Researcher: The target is the UPF0102 protein SE15_06040 from Anaerolineae: MKNYNHSLGSWGERLAAAYLAERGFEILERNFYTPYGELDLVIRRANEMVFVEVKTRSSEMFGWPELALTPKKRAHLLNAALYYLEQHPEFEGDWRIDVIAIRRVIGKKSPELLWIENVLA

The starting binder is a nanobody: QVQLVESGGGLVQPGGSLRLSCAASRSISDFIYIGWYRQAPGKERESVASHKFLASANYADSVKGRFTISRDNAKNTVYLQMNSLKPEDTAVYYCTTVSRETRRMSWGQGTQVTVSS

Predicted structure:
């Protein structure tokens, strides 16, 4: 079960990026490393910048991936986003952190996707 | 809105020191980010020093060991102590904050620091 999860995460991130691009977001970064952790996706549409955490689960794991973020993960994502914004001071718009949860369902060709906006509100 | 007013800039000789102050219009105790940036002529604005949420202070490599960010919550003021100043430190310095409430970077108007013989 655990030995093939690394390729599942990469697939989920590509799917999320395509989903967001189809909805008019420009993908600015993928797997952006910061001293506070990795930002899975950084996207932008007009004056709106979004930092997206992507969570994936295969159908061999029941249910959705854990959607709640621990206090430690919330702090790390916040600081990673702030690190990115520090390097882009020309950006003066709104920003937020979203979660996209993706699960592959056995017997179905299409995965299921749940987009949760502004999870640190 | 948070209003930020920088002060303490000026003309100083190489090797000198300045202390910049940034007065905030409200309590800074709930800020999740406090930072100092600078912009030299013809260059992009860059982060110089910052305190992020529940993290230690960070500094640009070019100023590490010479600059110190600090804060006085009772006075609603953020500081940047600048020691051993060099001509390449010449820039307009900006204070910035992010509050938990607004999650927007708030910026001051800037204060000029000039290091020259």
């Amino acid at each position: 079960m655990k030995n093939y999860n690394h390729s599942l995460g990469s697939w989920g991130e590509r799917l999320a990026a395509a989903y967001l691009a189809e909805r008019g977001f420009e993908i600015l970064e993928r797997n952006f490393y910061t001293p506070y952790g990795e930002l899975d996706l950084v996207i932008r549409r007009a004056n709106e910048m979004v930092f997206v955490e992507v969570k994936t689960r295969s159908s061999e794991m029941f249910g959705w991936p854990e959607l709640a973020l621990t206090p430690k993960k919330r702090a790390h994502l916040l600081n990673a986003a702030l690190y990115y914004l520090e390097q882009h001071p020309e950006f003066e718009g709104d920003w937020r952190i979203d979660v996209i949860a993706i699960r592959r369902v056995i017997g179905k060709k299409s995965p299921e996707l749940l987009w949760i906006e502004n999870v640190l509100a | 809105q948070v209003q930020l007013v920088e002060s303490g800039g000026g003309l100083v000789q190489p090797g000198g020191s300045l202390r910049l102050s940034c007065a905030a219009s409200r309590s800074i105790s709930d800020f999740i980010y406090i930072g100092w940036y600078r912009q030299a002529p013809g260059k992009e604005r860059e982060s110089v020093a910052s305190h992020k949420f529940l993290a230690s202070a960070n500094y640009a490599d070019s100023v590490k060991g010479r600059f110190t960010i600090s804060r006085d919550n009772a006075k609603n003021t953020v500081y940047l102590q600048m020691n051993s100043l060099k001509p390449e430190d010449t820039a307009v310095y900006y204070c910035t904050t992010v509050s938990r409430e607004t999650r927007r970077m708030s910026w001051g108007q800037g204060t000029q620091v000039t290091v020259s013989s």

Where do they meet?

Modeller: The structures and binding changes here are computer predictions, not laboratory measurements. Numbering runs sequentially along each chain, without an antibody scheme.

The site centres on a target helix bearing Ala75, Leu78, Asn79, Leu82, Tyr83, Leu85 and Glu86. Nearby are a strand carrying Asp94 and Trp95, and loops carrying Tyr36 and Pro89. The binder's CDR1 and CDR2 lie against the helix, CDR3 reaches the strand, and framework residues Tyr37 and Trp107 meet target Pro89. Each mutant is compared with the baseline, the best design so far.

Researcher: What happens with I32W in CDR1, plus K52S and A55I in CDR2?

Modeller: This mutant is predicted to diminish binding sharply. In the baseline, binder Ile32 rests on target Leu78, binder Lys52 forms a salt bridge with target Glu86, and binder Ala55 grazes target Tyr36 and Asn79. The mutant cannot be placed reliably, and no single edit can be blamed.

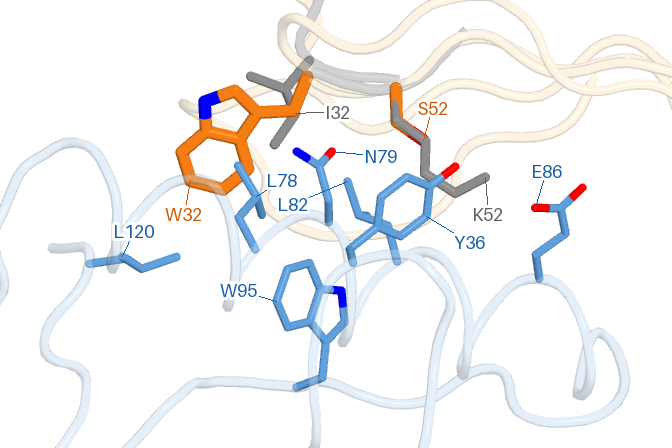
K52S and I32W near target Leu78, Leu82 and Glu86, with old side chains gray, new ones orange and target residues blue. Throughout, dashed lines are the polar contacts of just the one model drawn; a bond that most other predictions lack is treated as absent in the text.

Researcher: And A55V in CDR2 with R103K in CDR3?

Modeller: The pair comes out ahead in the prediction and becomes the baseline. Valine sits against target Tyr36, which alanine only brushes. Lysine keeps the backbone hydrogen bond to target Trp95, trading arginine's contacts with target Leu120 for a hydrogen bond to Asn118. Either fuller hydrophobic contact or the new polar partner could be responsible.

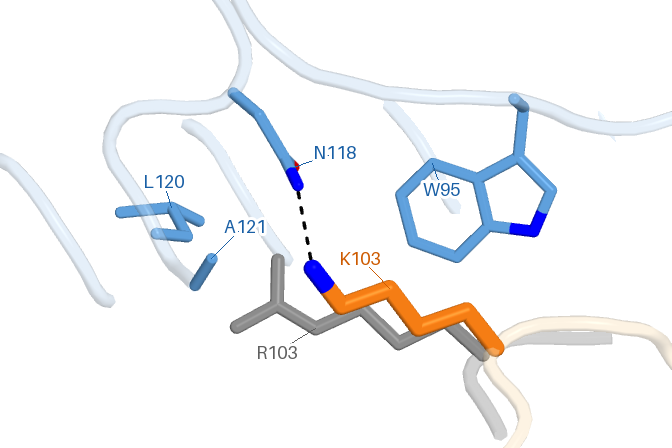
R103K beside target Trp95, Asn118 and Leu120.

Researcher: What about I32M with the CDR2 edit F53V?

Modeller: Together they are expected to hurt. Methionine keeps target Leu78 and adds Trp95. Valine retains phenylalanine's contact with target Leu78 and backbone hydrogen bond to Asn79, but misses Ala75. Losing the ring may leave the helix less covered, though the edits are not separated.

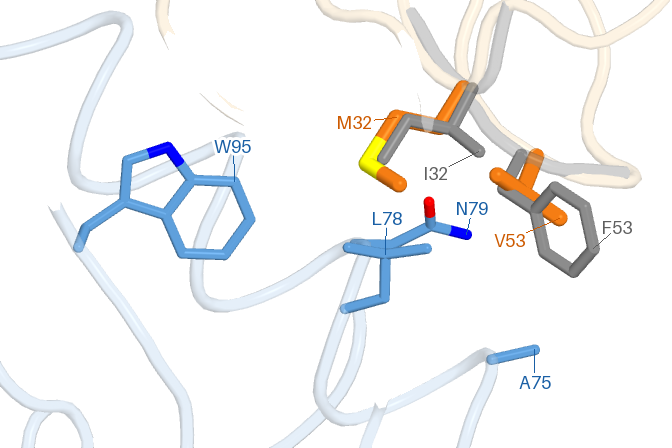
F53V and I32M with target Ala75, Leu78, Asn79 and Trp95.

Researcher: How does Y33L, in CDR1, fare?

Modeller: It underperforms in silico. Like tyrosine, leucine lies against target Leu82 and Glu86, but it has no hydroxyl to donate a hydrogen bond to the glutamate. Binder Ile32 gains contact with target Leu82, which apparently does not make up for that loss.

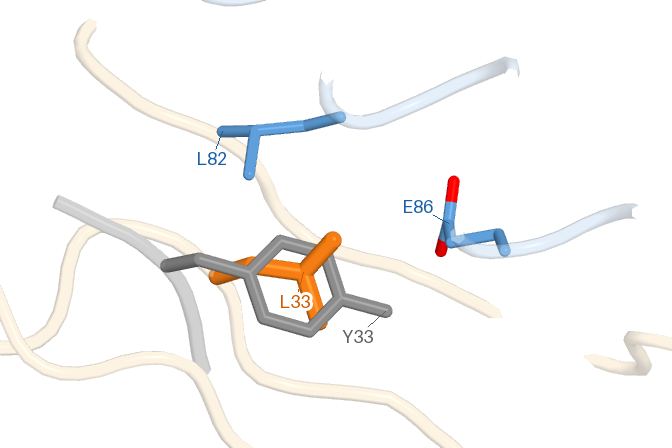
Y33L next to target Leu82 and Glu86.

Researcher: Suppose Y33I comes with F53L and N58L in CDR2?

Modeller: That mutant is predicted to be strongly deleterious, with no dependable binding arrangement. It removes the hydroxyl that bonds to target Glu86 and the ring that covers target Ala75 and Leu78, while binder Asn58 only skims target Tyr36 beforehand. The aromatic losses are plausible causes, but neither is isolated.

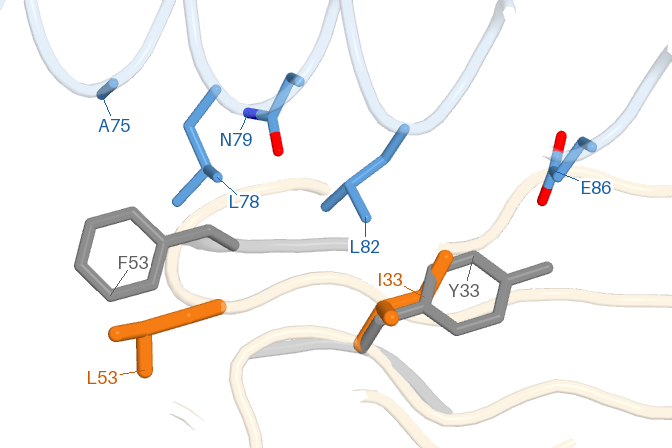
Y33I and F53L laid onto the baseline pose, near target Ala75, Leu78, Leu82 and Glu86.

Researcher: What does Y33R do alone?

Modeller: It comes out far behind in the prediction. Arginine might seem a natural partner for target Glu86, yet no convincing complex emerges. Tyrosine both bonds to that acid and covers target Leu82, and a flexible, charged side chain may be unable to do both.

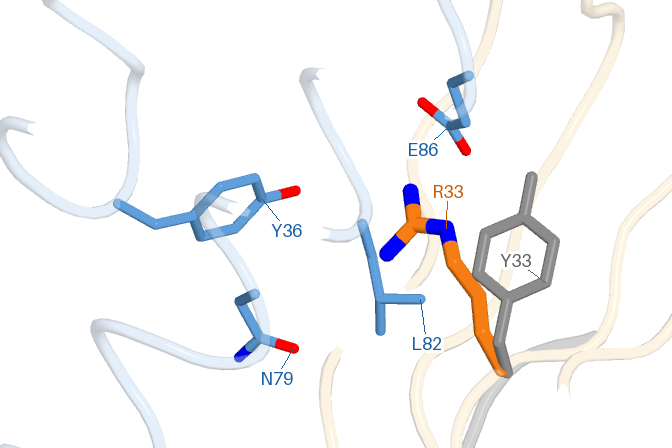
Y33R laid onto the baseline pose, with target Tyr36, Asn79, Leu82 and Glu86.

Researcher: And K52Y, V55L and K103F together?

Modeller: They are expected to hurt badly. The edits remove the amines that pair with target Glu86 and Asn118, and enlarge the side chain facing target Tyr36. Lost polar bonds or crowding could explain it, but the mutant's placement is too uncertain to tell.

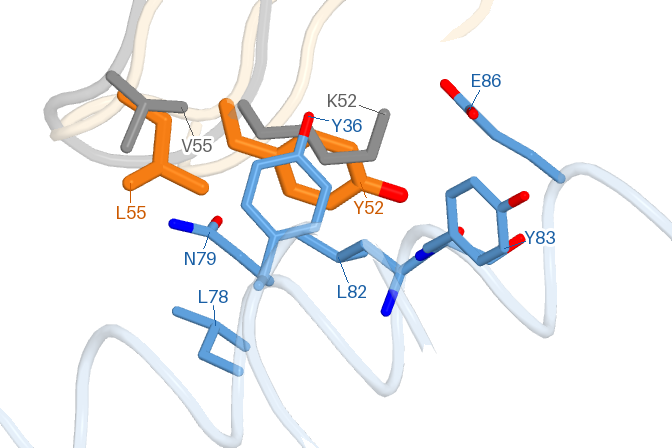
K52Y and V55L laid onto the baseline pose, near target Tyr36, Tyr83 and Glu86.

Researcher: What about K52H by itself?

Modeller: It is predicted to be roughly neutral, so the baseline stays. However, the binder sits differently. Lysine lies along target Tyr36, Asn79, Leu82 and Tyr83 and pairs with Glu86, whereas histidine meets target Leu78 and Leu120. A tie in a different pose does not show that histidine can do lysine's job.

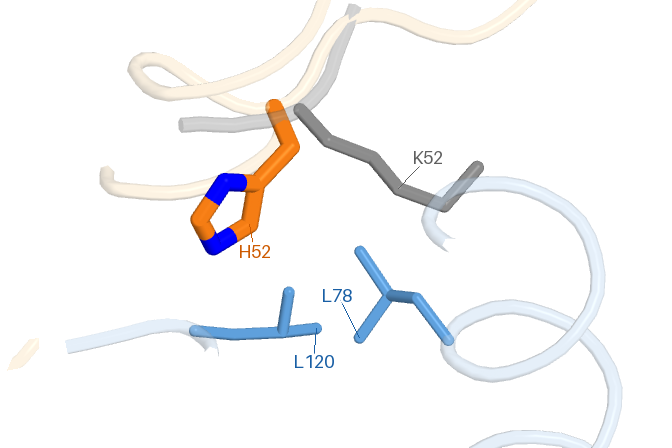
K52H with target Leu78 and Leu120, the old binder laid onto the new pose.

Researcher: How about M105R, in CDR3?

Modeller: This edit is predicted to boost binding greatly, and it is carried forward. Methionine leans on target Leu85, whereas arginine hydrogen-bonds to that residue's backbone. Carbonyls near a helix's end often lack partners, which may suit a long donor side chain. Elsewhere, binder Ile32 gains target Leu82 and Trp95, and framework Ser47 bonds to target Glu86, although binder Lys52 loses target Asn79. Some of the benefit may come from that wider settling.

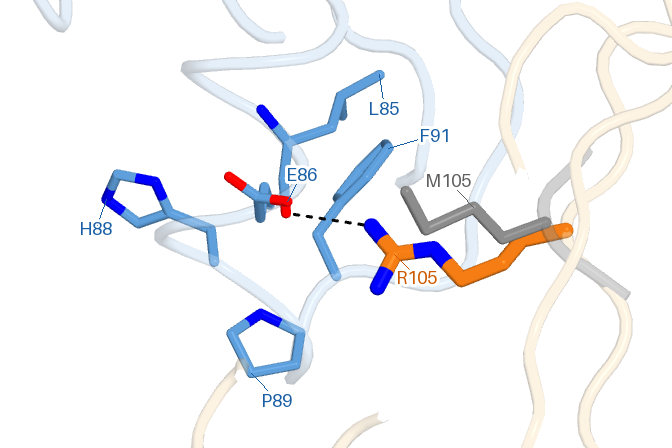
M105R among target Leu85, Glu86, His88, Pro89 and Phe91.

Researcher: What does N58T do?

Modeller: It outperforms the baseline in silico and is kept. Asparagine has no consistent target contact, and threonine merely grazes target Tyr36, so the local contacts explain little. Binder Arg105 gains hydrogen bonds to the backbones of target His88 and Phe91, suggesting an indirect effect.

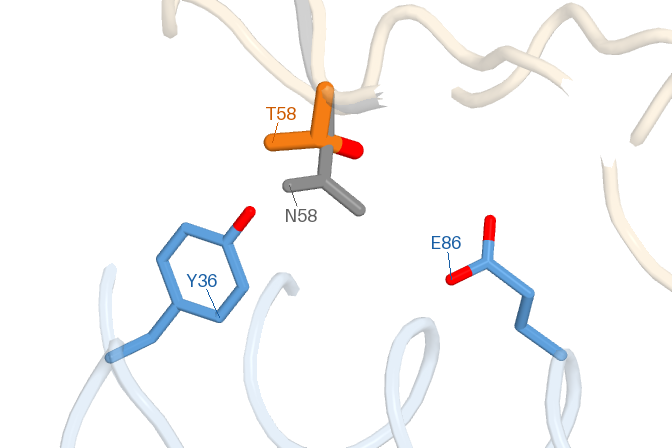
N58T with target Tyr36 and Glu86.

Researcher: And K52H on this baseline?

Modeller: Here it is predicted to diminish binding severely. Lysine's salt bridge to target Glu86 goes, along with the chain lying against target Tyr36, Leu82 and Tyr83, and no credible alternative pose appears. Histidine is shorter and mostly uncharged, so it probably cannot stand in. The same edit can fare very differently as its surroundings change.

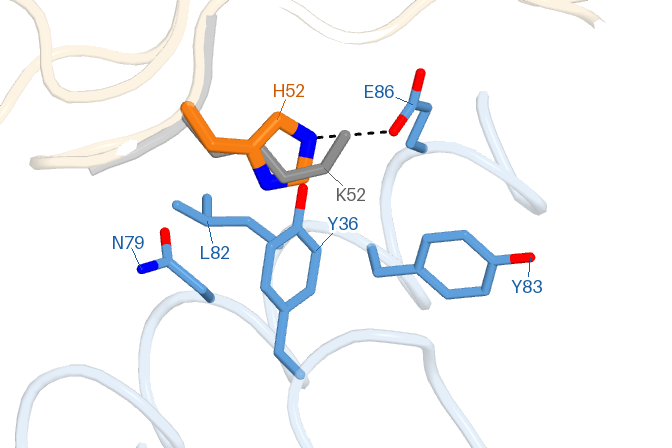
K52H near target Tyr36, Leu82, Tyr83 and Glu86.

Researcher: What happens with F53K?

Modeller: The mutant comes out behind in the prediction. The backbone hydrogen bond to target Asn79 survives, but the contacts with target Ala75 and Leu78 do not, suggesting that this nonpolar patch prefers a ring to a charged chain. Binder Arg105 also loses target His88 and Phe91, and binder Tyr37 no longer presses against target Glu86.

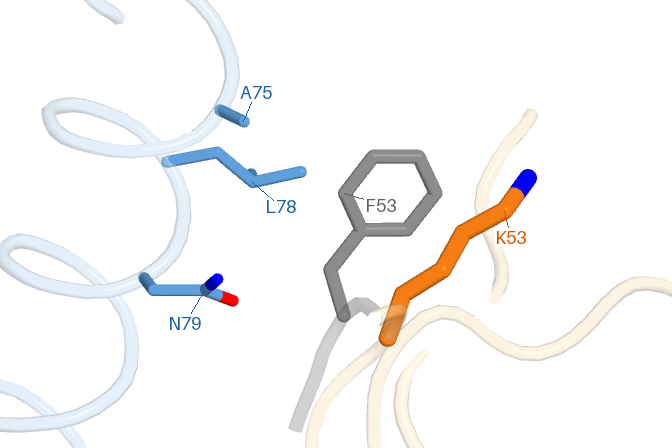
F53K beside target Ala75, Leu78 and Asn79.

Researcher: And Y33V?

Modeller: It underperforms heavily in silico, leaving no trustworthy pose. Short, branched valine cannot supply tyrosine's hydrogen bond to target Glu86 and may also fall short of target Leu82. That would fit the milder loss with leucine, which still reaches both.

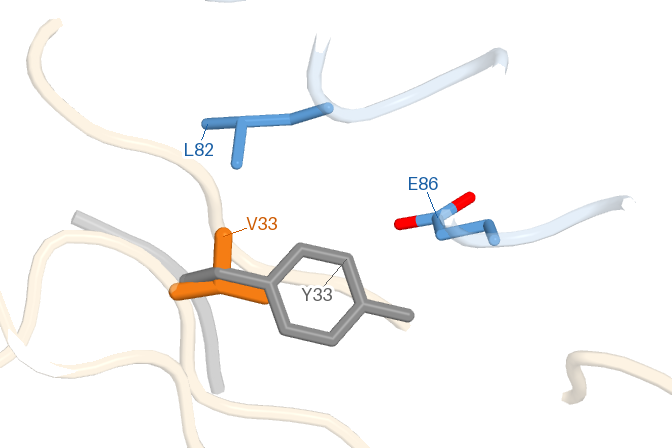
Y33V with target Leu82 and Glu86.

Researcher: How does K52L compare?

Modeller: It is predicted to be deleterious. Leucine preserves the contacts with target Tyr36, Leu82 and Tyr83 and adds Asn79, but cannot form the salt bridge to Glu86. Binder Arg105 also loses its bonds to target His88 and Phe91. With the local packing preserved, lysine's charge seems to matter in this pose.

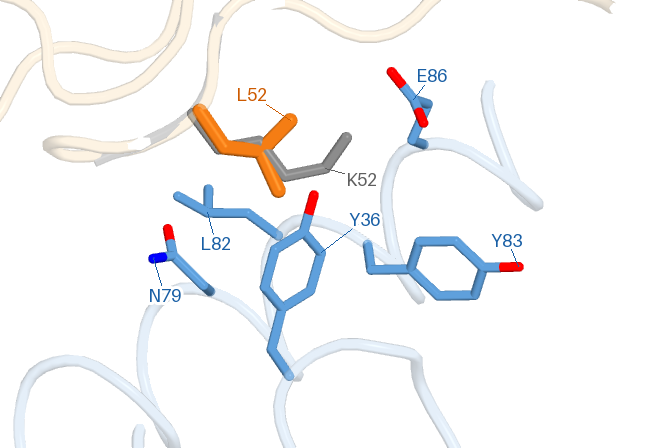
K52L among target Tyr36, Asn79, Leu82, Tyr83 and Glu86.

Researcher: What about F53Y with V98I and R104K in CDR3?

Modeller: The combination is expected to help, and it becomes the baseline. Tyrosine keeps phenylalanine's contacts with target Ala75, Leu78 and Asn79, and lysine keeps arginine's salt bridge to target Asp94. Where valine rests on target Leu82, isoleucine only brushes Leu82, Leu85 and Trp95. These contacts don't explain the gain or single out an edit. Binder Arg105 loses target His88 and Phe91 here too, so those bonds appear dispensable.

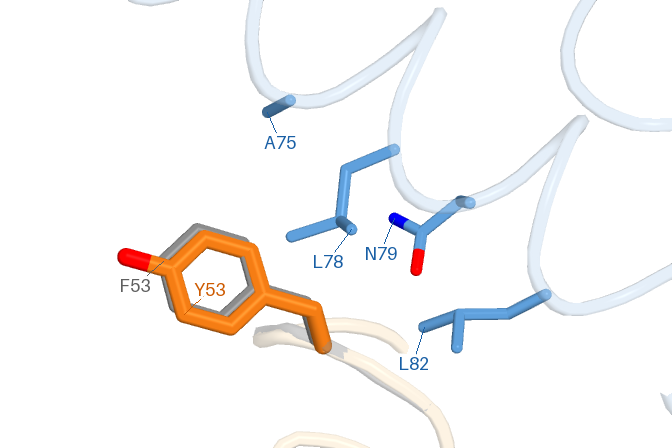
F53Y with target Ala75, Leu78, Asn79 and Leu82.

Researcher: What does I32L do?

Modeller: It comes out about level in the prediction and is not adopted. Leucine touches the same target residues as isoleucine, Leu78, Leu82 and Trp95, though binder Tyr53 loses target Ala75. This hydrophobic patch seems to accept either branching pattern.

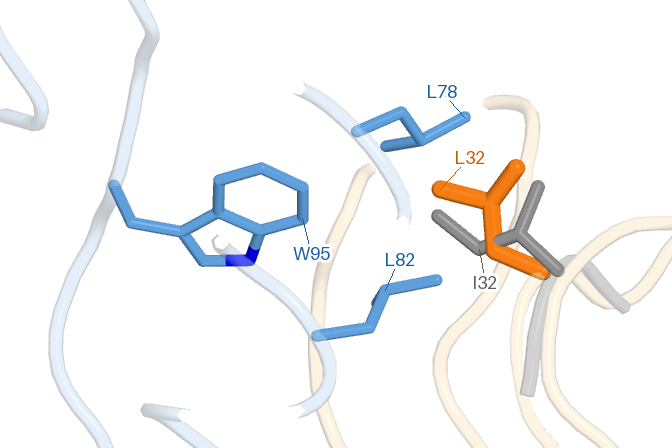
I32L beside target Leu78, Leu82 and Trp95.

Researcher: And S50K in CDR2, with Y53L and R105F?

Modeller: This mutant is predicted to be highly deleterious, and its position on the target is unresolved. It replaces the small serine bonded to target Glu86, the ring over target Ala75 and Leu78, and the arginine bonded to target Leu85's backbone. Any of these could contribute.

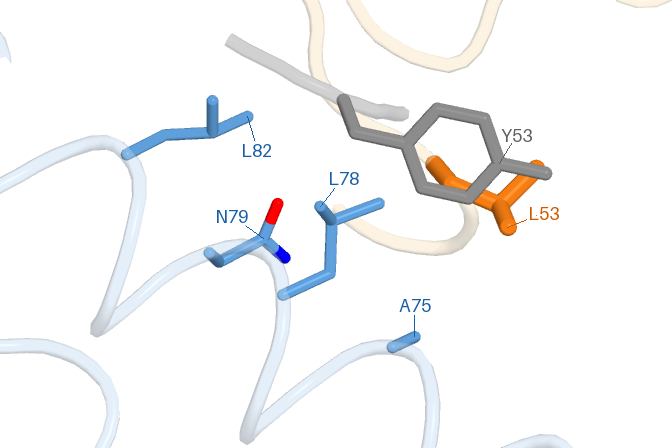
Y53L near target Ala75, Leu78, Asn79 and Leu82.

Researcher: How about Y33N with K52Y?

Modeller: The pair is expected to hurt considerably, and no reliable complex results. Both original side chains contact target Leu82 and bond to Glu86. Asparagine may be too short to replace tyrosine, while tyrosine lacks lysine's charge, but their shares cannot be separated.

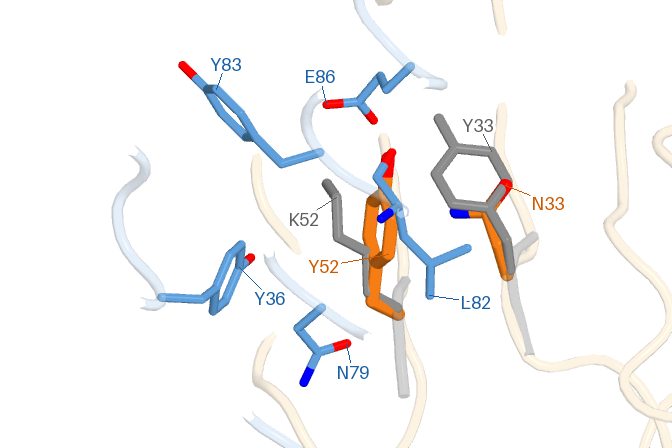
K52Y and Y33N laid onto the baseline pose, near target Tyr36, Leu82 and Glu86.

Researcher: What happens with I98T?

Modeller: It is predicted to be about neutral, so isoleucine stays. Of the faint contacts with target Leu82, Leu85 and Trp95, threonine keeps only the last. Binder Arg105 regains its bonds to target His88 and Phe91 without clear benefit. Binder position 98 seems to contribute little directly.

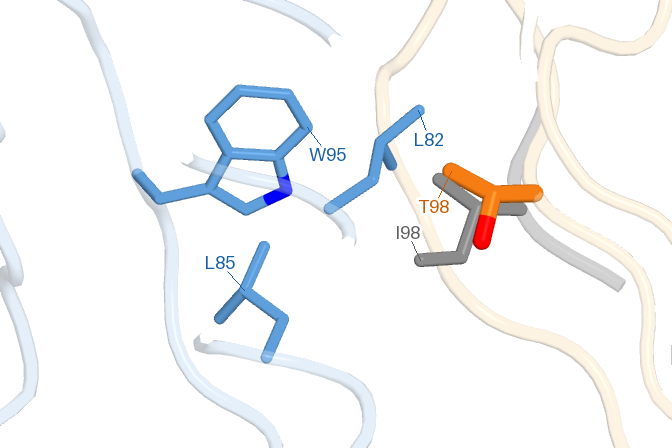
I98T with target Leu82, Leu85 and Trp95.

Researcher: Which design is best overall?

Modeller: The one carrying F53Y, A55V, N58T, V98I, R103K, R104K and M105R. It comes out far ahead of the start in the prediction, with a confidently modelled interface.

Its sequence is: QVQLVESGGGLVQPGGSLRLSCAASRSISDFIYIGWYRQAPGKERESVASHKYLVSATYADSVKGRFTISRDNAKNTVYLQMNSLKPEDTAVYYCTTISRETKKRSWGQGTQVTVSS

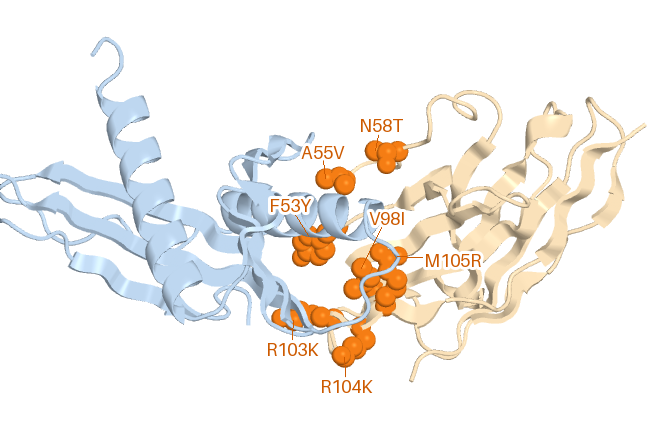
The whole final complex, with the target pale blue, the binder pale orange and side chains that differ from the start as orange spheres.

Researcher: So what does this target want from a binder?

Modeller: The predictions favor surrounding target Glu86 with polar partners: binder Tyr33, Ser47 and Ser50 for hydrogen bonds, Tyr37 at its backbone, and Lys52 for the salt bridge. Binder Tyr33 and Lys52 also cover target Leu82, and no replacement tried improves on either.

Beside that cluster, they favor hydrophobic cover. That means isoleucine or leucine at binder position 32 for target Leu78, Leu82 and Trp95, and an aromatic ring at binder position 53 for target Ala75 and Leu78. Binder Val55 and Trp107 cover target Tyr36 and Pro89, respectively, and threonine is preferred to asparagine at binder position 58, perhaps indirectly.

In CDR3, they favor arginine at 105 bonding to target Leu85's backbone, the largest predicted gain from a single edit. The best design also keeps a positive charge at binder position 104 for target Asp94, and a backbone bond from binder Lys103 to target Trp95.

They argue against removing the binder's ring at 53, swapping its Tyr33 for arginine merely to match a charge, or trading the polar partners of target Glu86 for purely hydrophobic side chains.